# Substitutions in a nanobody against shikimate kinase

The nanobody covers a mostly helical surface of a clostridial shikimate kinase, formed by the C-terminal helix and the end of a helix near the N-terminus. Every structure here is computed, and every statement about binding is a prediction from a modeled interface, not a measurement.

Target sequence: MKNLILIGMPGCGKSTIGKLAAMKLGIPFVDVDEYIENKYDAKVSEIFEKKGEKFFRDLESTCIKELSEKTDLVISTGGGSVLREENMINLKANGVIMFIDRSPEDIISDVDIASRPLLAQGSERIYTLYNERINLYTKYCDHHITNNSSIDTVVNTLLLQYIVKK

Starting nanobody: QVQLQESGGGLVQPGGSLRLSCAASGRIYSNNIMSWFRQAPGKEREFVAVAFSIGGSTFYADSVQGRFTVSRDDAKNTVYLQMNSLKPEDTAVYYCAIFQTSPRRRLLEYWGQGTQVTVSS

The predicted pose of the binder on its target:
């Protein structure tokens, strides 16, 4: 069966939704940022600081290629994974891509600013990221899932699309 | 391999009730997803209801919400569809499907042959 791929903004619920979907499917959940951190024994923030964004994006693309060659995974991607078309080509080859769309307003209301450095610069950053990336998320997804209801409803809607539309 | 056998279809008047059964045989893992789909003549197969083994949650198509109830008997590897307040629009072949993950973490799907439900006066 194809992988279940979650894309979307930071704070859109990818990890929470992805873990619950994986549990209901009985398959492994993988967060790409955690996969990178475990493989290279460093936090994403440390990699960015010491090596820069290009180095991180090259590392991210390598890890996405590795994961995309597997089957029967739920994969939560970093919000910037859509910036490189090669990532989406690799993921789509053996996966169904779900865009988890949560409004900037809802993301801002729930975000613990202290725990998310990109968002620590205020709510304007969230709107800027959303405007920069919404066309990419929409372009690459197989299904557009709005996260504006209960977690169970969103997960069940996502799973129905995955089971039916592979 | 898993084999699915649906039963309980038939002819019923509008407003009536039917109960469909789907018995699974073969290797059934404890973590599975049991579901019902239907296909009317000249139309694409559509989702009706699903029952997840994990958490016991159920989910329904909007067109059947509140009228149909999916349930499972895991001791018998059987999924049921209780169909109440039936309408002519419910006329279709009803298919059982099971989705399950193998020990090698592969998601497998199996389909039954279908059972006819006809709602007509």
């Amino acid at each position: 069966m194809k992988n279940l791929i979650l894309i979307g903004m930071p704070g859109c619920g990818k990890s929470t939704i992805g873990k619950l979907a994986a549990m209901k499917l009985g398959i492994p959940f993988v967060d790409v940022d955690e996969y990178i951190e475990n493989k290279y024994d460093a936090k994403v923030s440390e990699i960015f600081e010491k090596k820069g964004e290009k180095f991180f994006r090259d590392l991210e693309s390598t890890c996405i290629k590795e994961l995309s060659e597997k089957t029967d995974l739920v994969i939560s991607t970093g919000g910037g994974s859509v910036l490189r078309e090669e990532n989406m080509i690799n993921l789509k080859a053996n996966g169904v891509i779900m865009f988890i769309d949560r409004s900037p307003e809802d993301i801002i209301s729930d975000v613990d600013i202290a725990s998310r450095p990109l968002l620590a610069q205020g709510s304007e950053r969230i709107y800027t990221l959303y405007n920069e990336r919404i066309n990419l998320y929409t372009k690459y997804c197989d299904h557009h899932i709005t996260n504006n209801s209960s977690i169970d409803t969103v997960v069940n809607t996502l799973l129905l699309q995955y089971i039916v539309k592979k | 391999q898993v084999q699915l056998q649906e039963s309980g279809g038939g002819l019923v008047q509008p407003g009536g009730s039917l109960r469909l059964s789907c018995a699974a045989s073969g290797r059934i893992y404890s973590n599975n997803i049991m579901s019902w789909f239907r296909q009317a003549p000249g139309k694409e197969r559509e989702f009706v209801a699903v029952a997840f083994s994990i958490g016991g949650s159920t989910f329904y198509a909007d067109s059947v919400q509140g009228r149909f109830t999916v349930s499972r008997d895991d001791a018998k590897n059987t999924v049921y569809l209780q169909m109440n307040s039936l309408k002519p629009e419910d006329t279709a072949v009803y298919y059982c499907a099971i989705f399950q993950t193998s020990p090698r973490r592969r998601l497998l799907e199996y389909w039954g042959q279908g059972t006819q439900v006809t709602v007509s006066s």

Numbering is sequential along each chain and follows no antibody scheme. At the start, binder Phe52 and Phe59 of CDR2 and framework Phe47 together cover target Asn156, Leu159 and Leu160. Binder Ile33 and Phe99 meet target Ile163, and binder Phe37 meets target Val164. CDR2 and CDR3 also reach target Met23 through Gly26, while binder Glu109 forms a salt bridge with target Lys166. Each round alters the current lead, the best nanobody so far.

1. Thr58 to Arg, Phe99 to Gln and Leu107 to Val are tried together. Thr58 grazes target Asn156, Phe99 rests on target Ile163, and Leu107 lies against target Met1 and Leu25. Computed binding goes down sharply, and the variant has no reliable pose. Lost hydrophobic packing is a plausible cause, though no single substitution can be blamed.

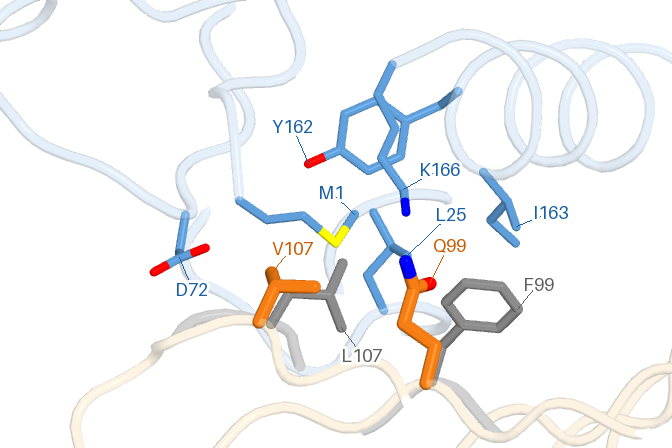
Leu107 to Val and Phe99 to Gln, overlaid on the earlier pose, with old side chains gray, new ones orange, and target residues including Met1, Leu25 and Ile163 blue. Only one of the repeated predictions is pictured each time, with dashes for its possible hydrogen bonds; only those that persist from model to model count as bonds in the text.

2. Thr101 to Phe changes a CDR3 residue that hydrogen-bonds to the backbone of target Leu25 and touches target Gly26. The variant underperforms in silico. Its placement is uncertain, but phenylalanine has no hydroxyl, so losing that hydrogen bond may be costly in this lead.

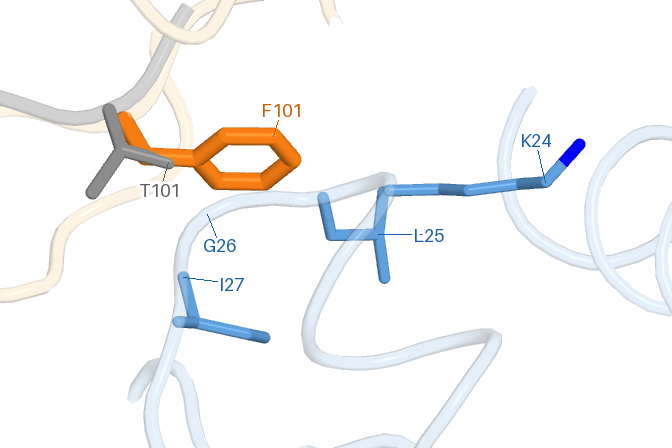
Thr101 to Phe, overlaid on the earlier pose, beside target Lys24 through Ile27.

3. Ile54 to Leu, Ser57 to Tyr and Phe59 to Trp all fall in CDR2. Ile54 contacts target Met23 and Lys24, Ser57 hydrogen-bonds to that lysine, and Phe59 covers target Asn156 and Leu160. The calculation strongly disfavors the set, and no clear pose emerges. The two enlarged side chains may crowd the interface.

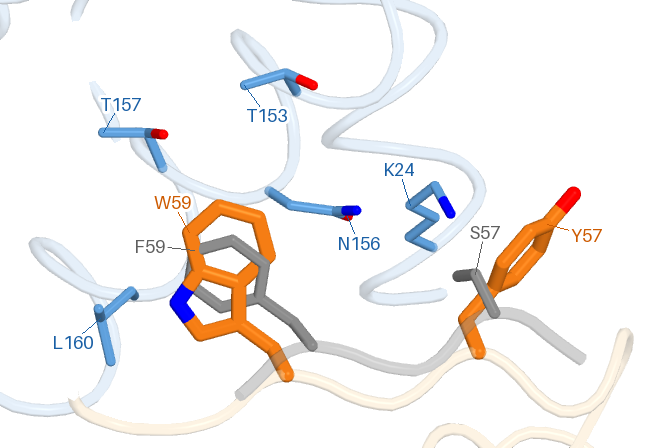
Phe59 to Trp and Ser57 to Tyr near target Lys24, Asn156 and Leu160.

4. Ser57 to Asn replaces the serine bonded to target Lys24. Computed binding is essentially unchanged, and the starting design stays the current lead. Asn57 keeps the hydrogen bond and adds contact with target Asn156, so one small polar residue seems to stand in for another.

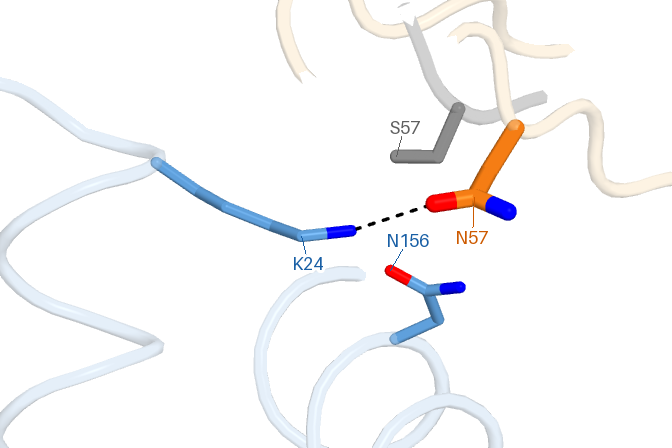
Ser57 to Asn with target Lys24 and Asn156.

5. Ile54 to Val shortens the side chain lying against target Met23 and Lys24. The variant is about level by the score and is not kept. Val54 retains both contacts, and its backbone hydrogen-bonds to the lysine, suggesting that the missing methyl group matters little.

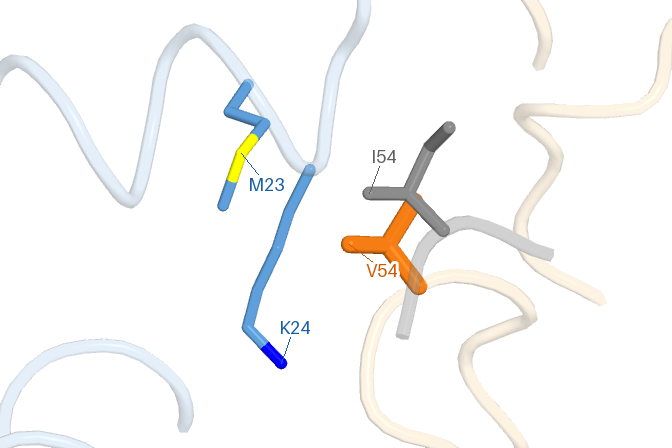
Ile54 to Val with target Met23 and Lys24.

6. Arg106 to Asn removes a CDR3 charge that only brushes target Asp72. The calculation shows no real preference, so the arginine stays. Asn106 makes no lasting target contact, as might be expected at a peripheral position.

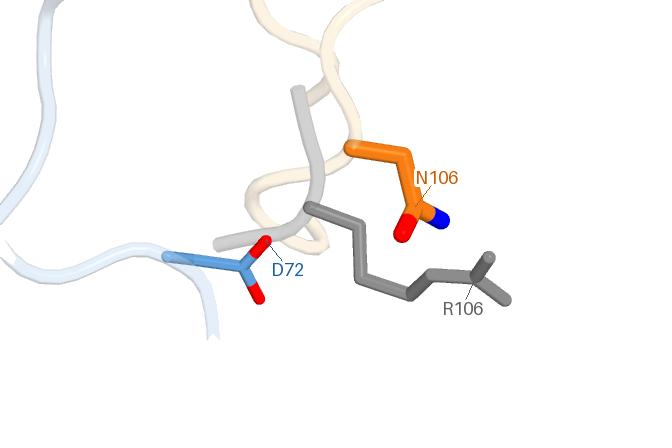
Arg106 to Asn with target Asp72.

7. Leu107 to Lys puts a charge where CDR3 meets target Met1 and Leu25. It is predicted to weaken binding greatly, and the model cannot place the variant with confidence. These nonpolar neighbors probably offer a charged group little in return for the water it must shed.

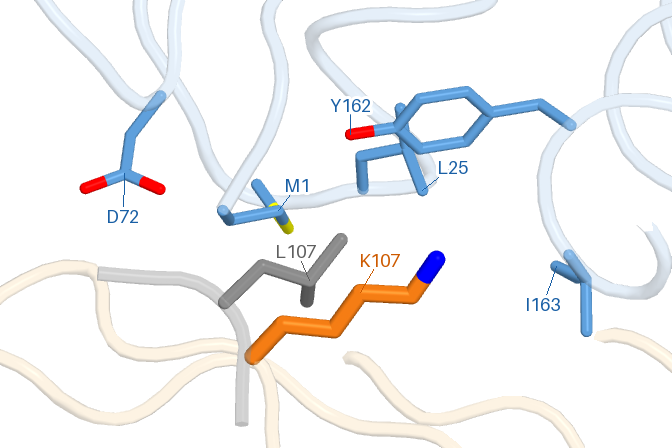
Leu107 to Lys near target Met1, Leu25 and Ile163.

8. Ser57 to Phe exchanges the hydrogen-bond partner of target Lys24 for an aromatic ring. The result is inferior by the score, with no dependable pose. Since asparagine is tolerated, the likely problem is added bulk, lost hydrogen bonding or both.

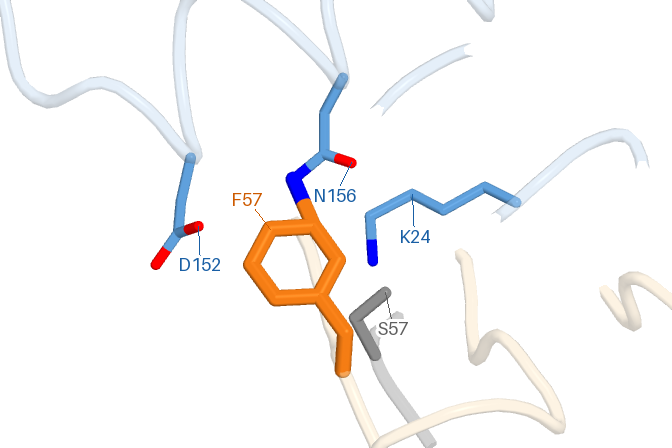
Ser57 to Phe with target Lys24, Asp152 and Asn156.

9. Phe52 to Asp replaces the CDR2 ring resting on target Asn156 and Leu159. Computed binding falls steeply, and the pose becomes uncertain. A short carboxylate presumably cannot cover the helix as the ring does, and it is costly to bury beside leucine.

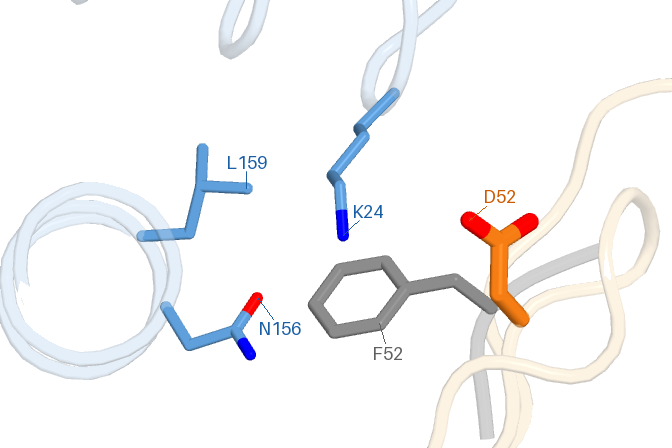
Phe52 to Asp, overlaid on the earlier pose, with target Lys24, Asn156 and Leu159.

10. Asn31 to Asp adds a negative charge to a CDR1 residue that skims target Met23 through Gly26. The calculation favors it, and it becomes the current lead. Asp31 forms a salt bridge with target Lys24, the likely source of the gain, and the pose shifts. Binder Val50 and Phe52 now reach target Leu160, and binder Phe47 takes over from Phe37 on target Val164. Binder Ile54 leaves target Met23, and binder Ser57 gives up its bond to the lysine.

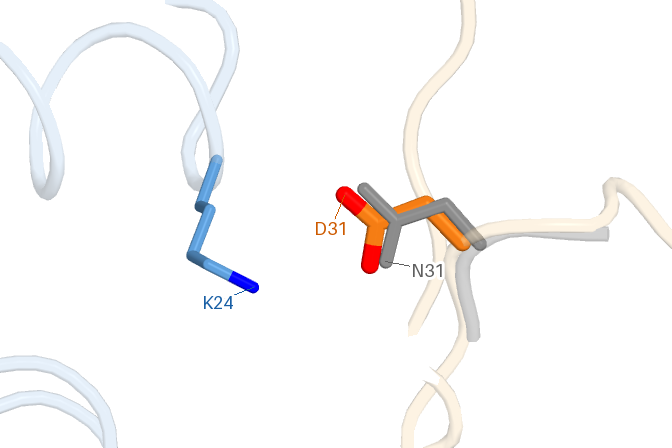
Asn31 to Asp with target Lys24, the old binder overlaid on the new pose.

11. Phe59 to Tyr, Phe99 to Tyr and Arg105 to Lys come together. Phe59 covers target Asn156, Thr157 and Leu160, Phe99 meets target Ile163, and Arg105 lightly touches target Gly26. The variant badly underperforms in silico and has no trustworthy pose. Even conservative changes can be costly, perhaps here through burial of a new hydroxyl, although the three effects cannot be separated.

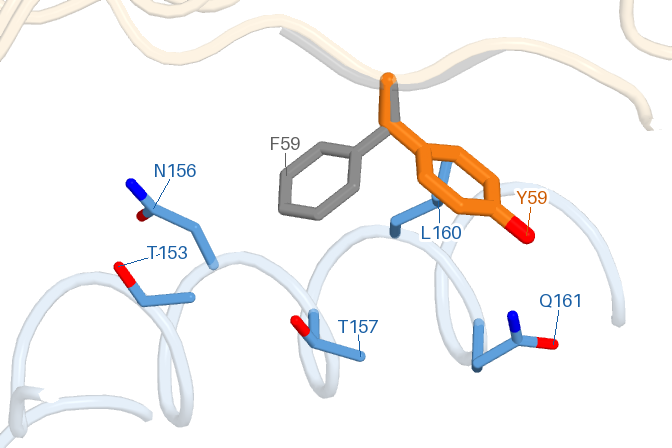
Phe59 to Tyr, overlaid on the earlier pose, near target Asn156, Thr157 and Leu160.

12. Phe52 to Asn puts a neutral amide in place of the ring now spanning target Asn156, Leu159 and Leu160. The variant is far inferior by the score, and its placement is unresolved. Because aspartate also fares poorly, loss of the large hydrophobic surface is a likelier explanation than charge alone.

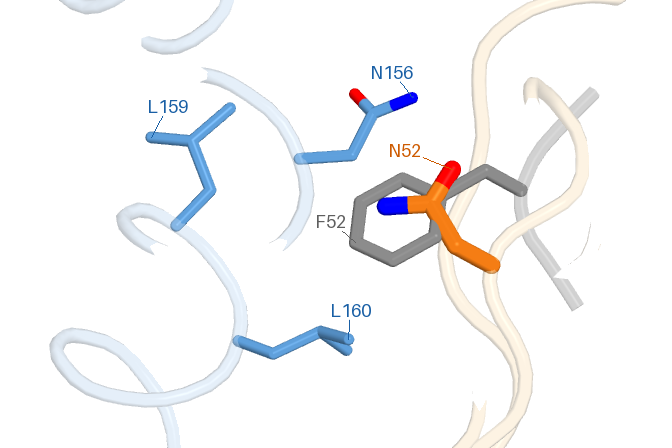
Phe52 to Asn with target Asn156, Leu159 and Leu160.

13. Phe59 to Thr shrinks the residue lying across target Asn156, Thr157 and Leu160. It is predicted to weaken binding severely, and no convincing pose results. Threonine is probably too short and polar to cover this stretch of helix.

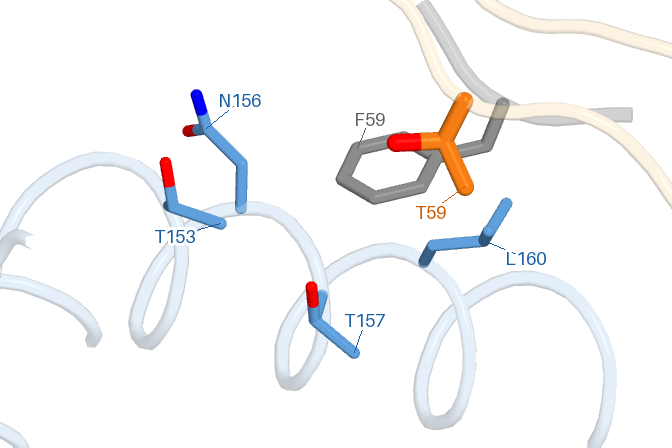
Phe59 to Thr with target Thr153, Asn156, Thr157 and Leu160.

14. Ser57 to Asn returns, with the serine now touching and hydrogen-bonding to target Asn156. Computed binding goes up greatly, and Asn57 joins Asp31 in the current lead. The asparagine contacts and hydrogen-bonds to both Thr153 and Asn156 of the target, although binder Val50 and Phe52 lose touch with target Leu160. The shift in round 10 apparently lets the amide bridge two polar partners, which would explain why the same substitution makes no difference in round 4.

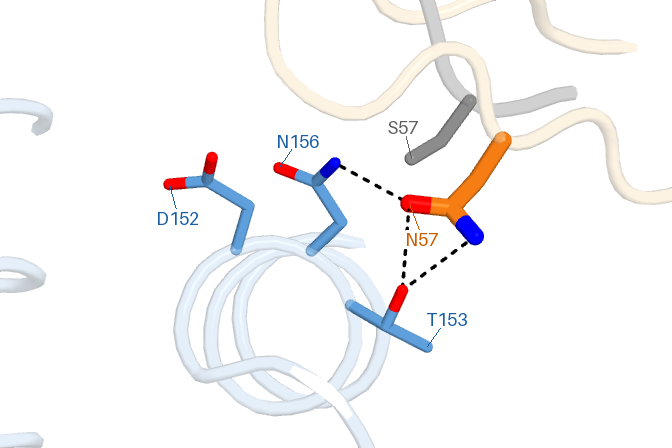
Ser57 to Asn with target Asp152, Thr153 and Asn156.

15. Thr101 to Phe, Arg104 to Glu and Leu108 to Glu alter CDR3. Thr101 now hydrogen-bonds to the backbone of target Lys24, while the other two have no persistent target contact. The set is superior by the score, and all three are carried forward. Phe101 lies against target Lys24 and Ile163, binder Phe52 regains target Leu160, and binder Phe99 adds target Val164. Binder Leu107 parts from target Leu25, and binder Arg106 loses a salt bridge with target Asp72. The new packing may help, but the ring cannot take sole credit: the glutamates make no steady contact, yet could act through loop shape or overall charge.

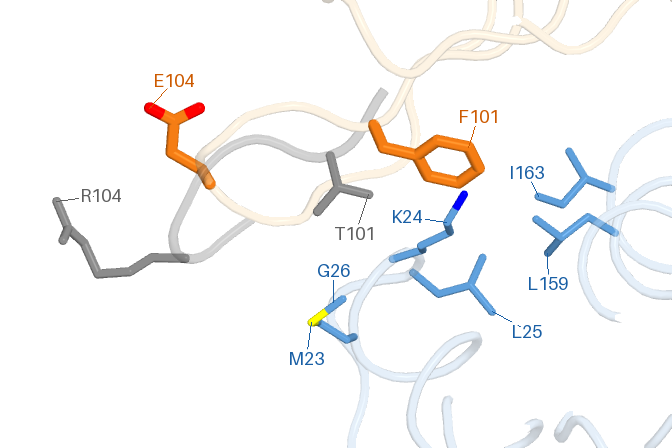
Thr101 to Phe and Arg104 to Glu with target residues including Lys24, Leu25 and Ile163.

16. Ile33 to Thr and Ser35 to Gly in CDR1 accompany Gly55 to Ser in CDR2. The first two graze target Val164, and Gly55 brushes target Asp152 and Asn156. The calculation heavily disfavors the variant, leaving its pose in doubt. Such faint contacts do not explain the loss, though adding or removing glycine may change backbone shape.

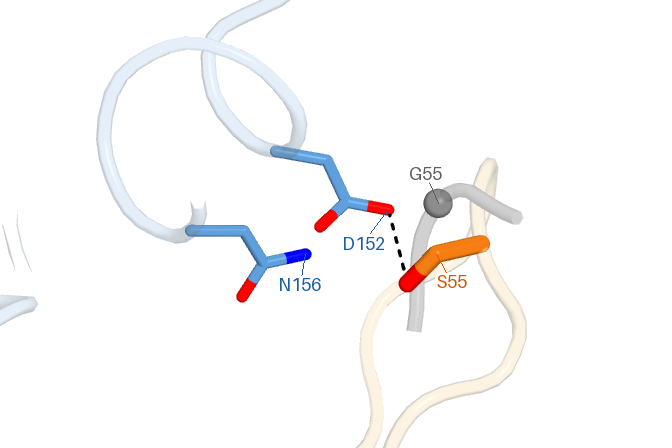
Gly55 to Ser with target Asp152 and Asn156.

17. Phe101 to Gly removes the side chain contacting target Lys24 and Ile163. Computed binding goes down by a wide margin. The pose shifts, Gly101 makes a backbone hydrogen bond with target Leu25, and binder Arg105 engages target Ile27. The salt bridge from binder Asp31 disappears, as do framework contacts with target Val164 and Lys165. In this lead, the ring seems to support a pose on which other contacts depend.

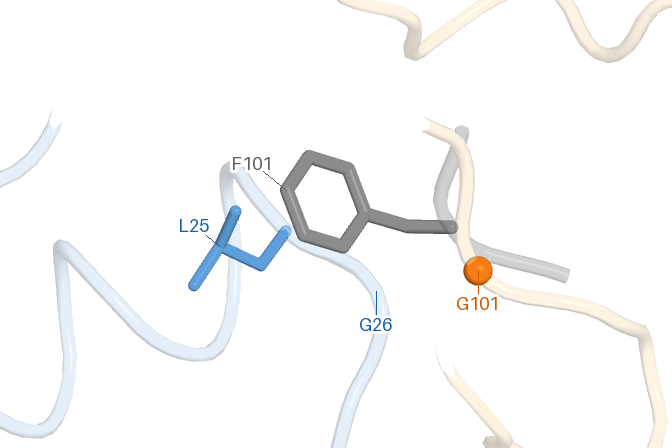
Phe101 to Gly with target Leu25 and Gly26, the old binder overlaid on the new pose.

18. Ser35 to Leu, Ile54 to Leu and Phe99 to Met are combined. Ser35 just reaches target Val164, the Ile54 backbone hydrogen-bonds to target Asn156, and Phe99 covers target Ile163 and Val164. The variant is far inferior by the score. Leu35 presses against the valine and Leu54 keeps the backbone bond, but Met99 holds only target Ile163. Binder Val50, Phe52 and Glu109 lose their contacts with target Val164, Leu160 and Lys166, respectively. Together the substitutions appear to loosen the fit along the helix.

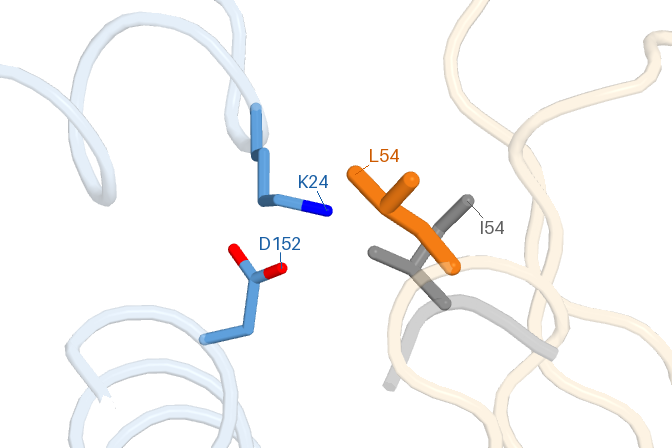
Ile54 to Leu with target Lys24 and Asp152.

The best design is the lead from round 15, carrying Asn31 to Asp, Ser57 to Asn, Thr101 to Phe, Arg104 to Glu and Leu108 to Glu. It far outperforms the starting nanobody in silico, and its interface is modeled with confidence.

Final nanobody: QVQLQESGGGLVQPGGSLRLSCAASGRIYSDNIMSWFRQAPGKEREFVAVAFSIGGNTFYADSVQGRFTVSRDDAKNTVYLQMNSLKPEDTAVYYCAIFQFSPERRLEEYWGQGTQVTVSS

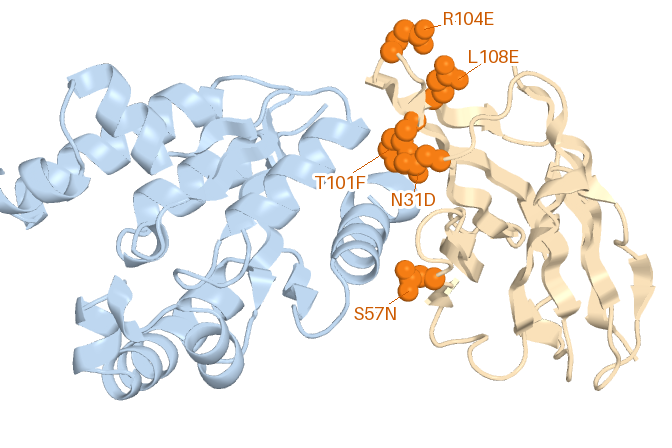
The final complex, with the target pale blue, the binder pale orange and side chains that differ from the start as orange spheres.

For this target, the predictions favor broad hydrophobic cover of its Leu159, Leu160, Ile163 and Val164. Phenylalanines at binder positions 52 and 59 have direct support from single substitutions. Binder Phe99 is changed only in combinations, all disfavored, and framework Phe37 and Phe47 extend the cover but are untested. Binder position 107 prefers leucine to lysine. At binder position 101, phenylalanine is far better than glycine in the final setting, although it is disfavored in the starting design.

Around this core, the predictions favor matched polar partners: aspartate at binder position 31 for target Lys24 and, once that is present, asparagine at position 57 for target Thr153 and Asn156. Binder Glu109 pairs with target Lys166 but is never varied. The calculations argue against small polar replacements for the central rings, a bulky aromatic at binder position 57 and a positive charge at 107. They also suggest retesting substitutions after the pose shifts, because the same side chain may then face different partners.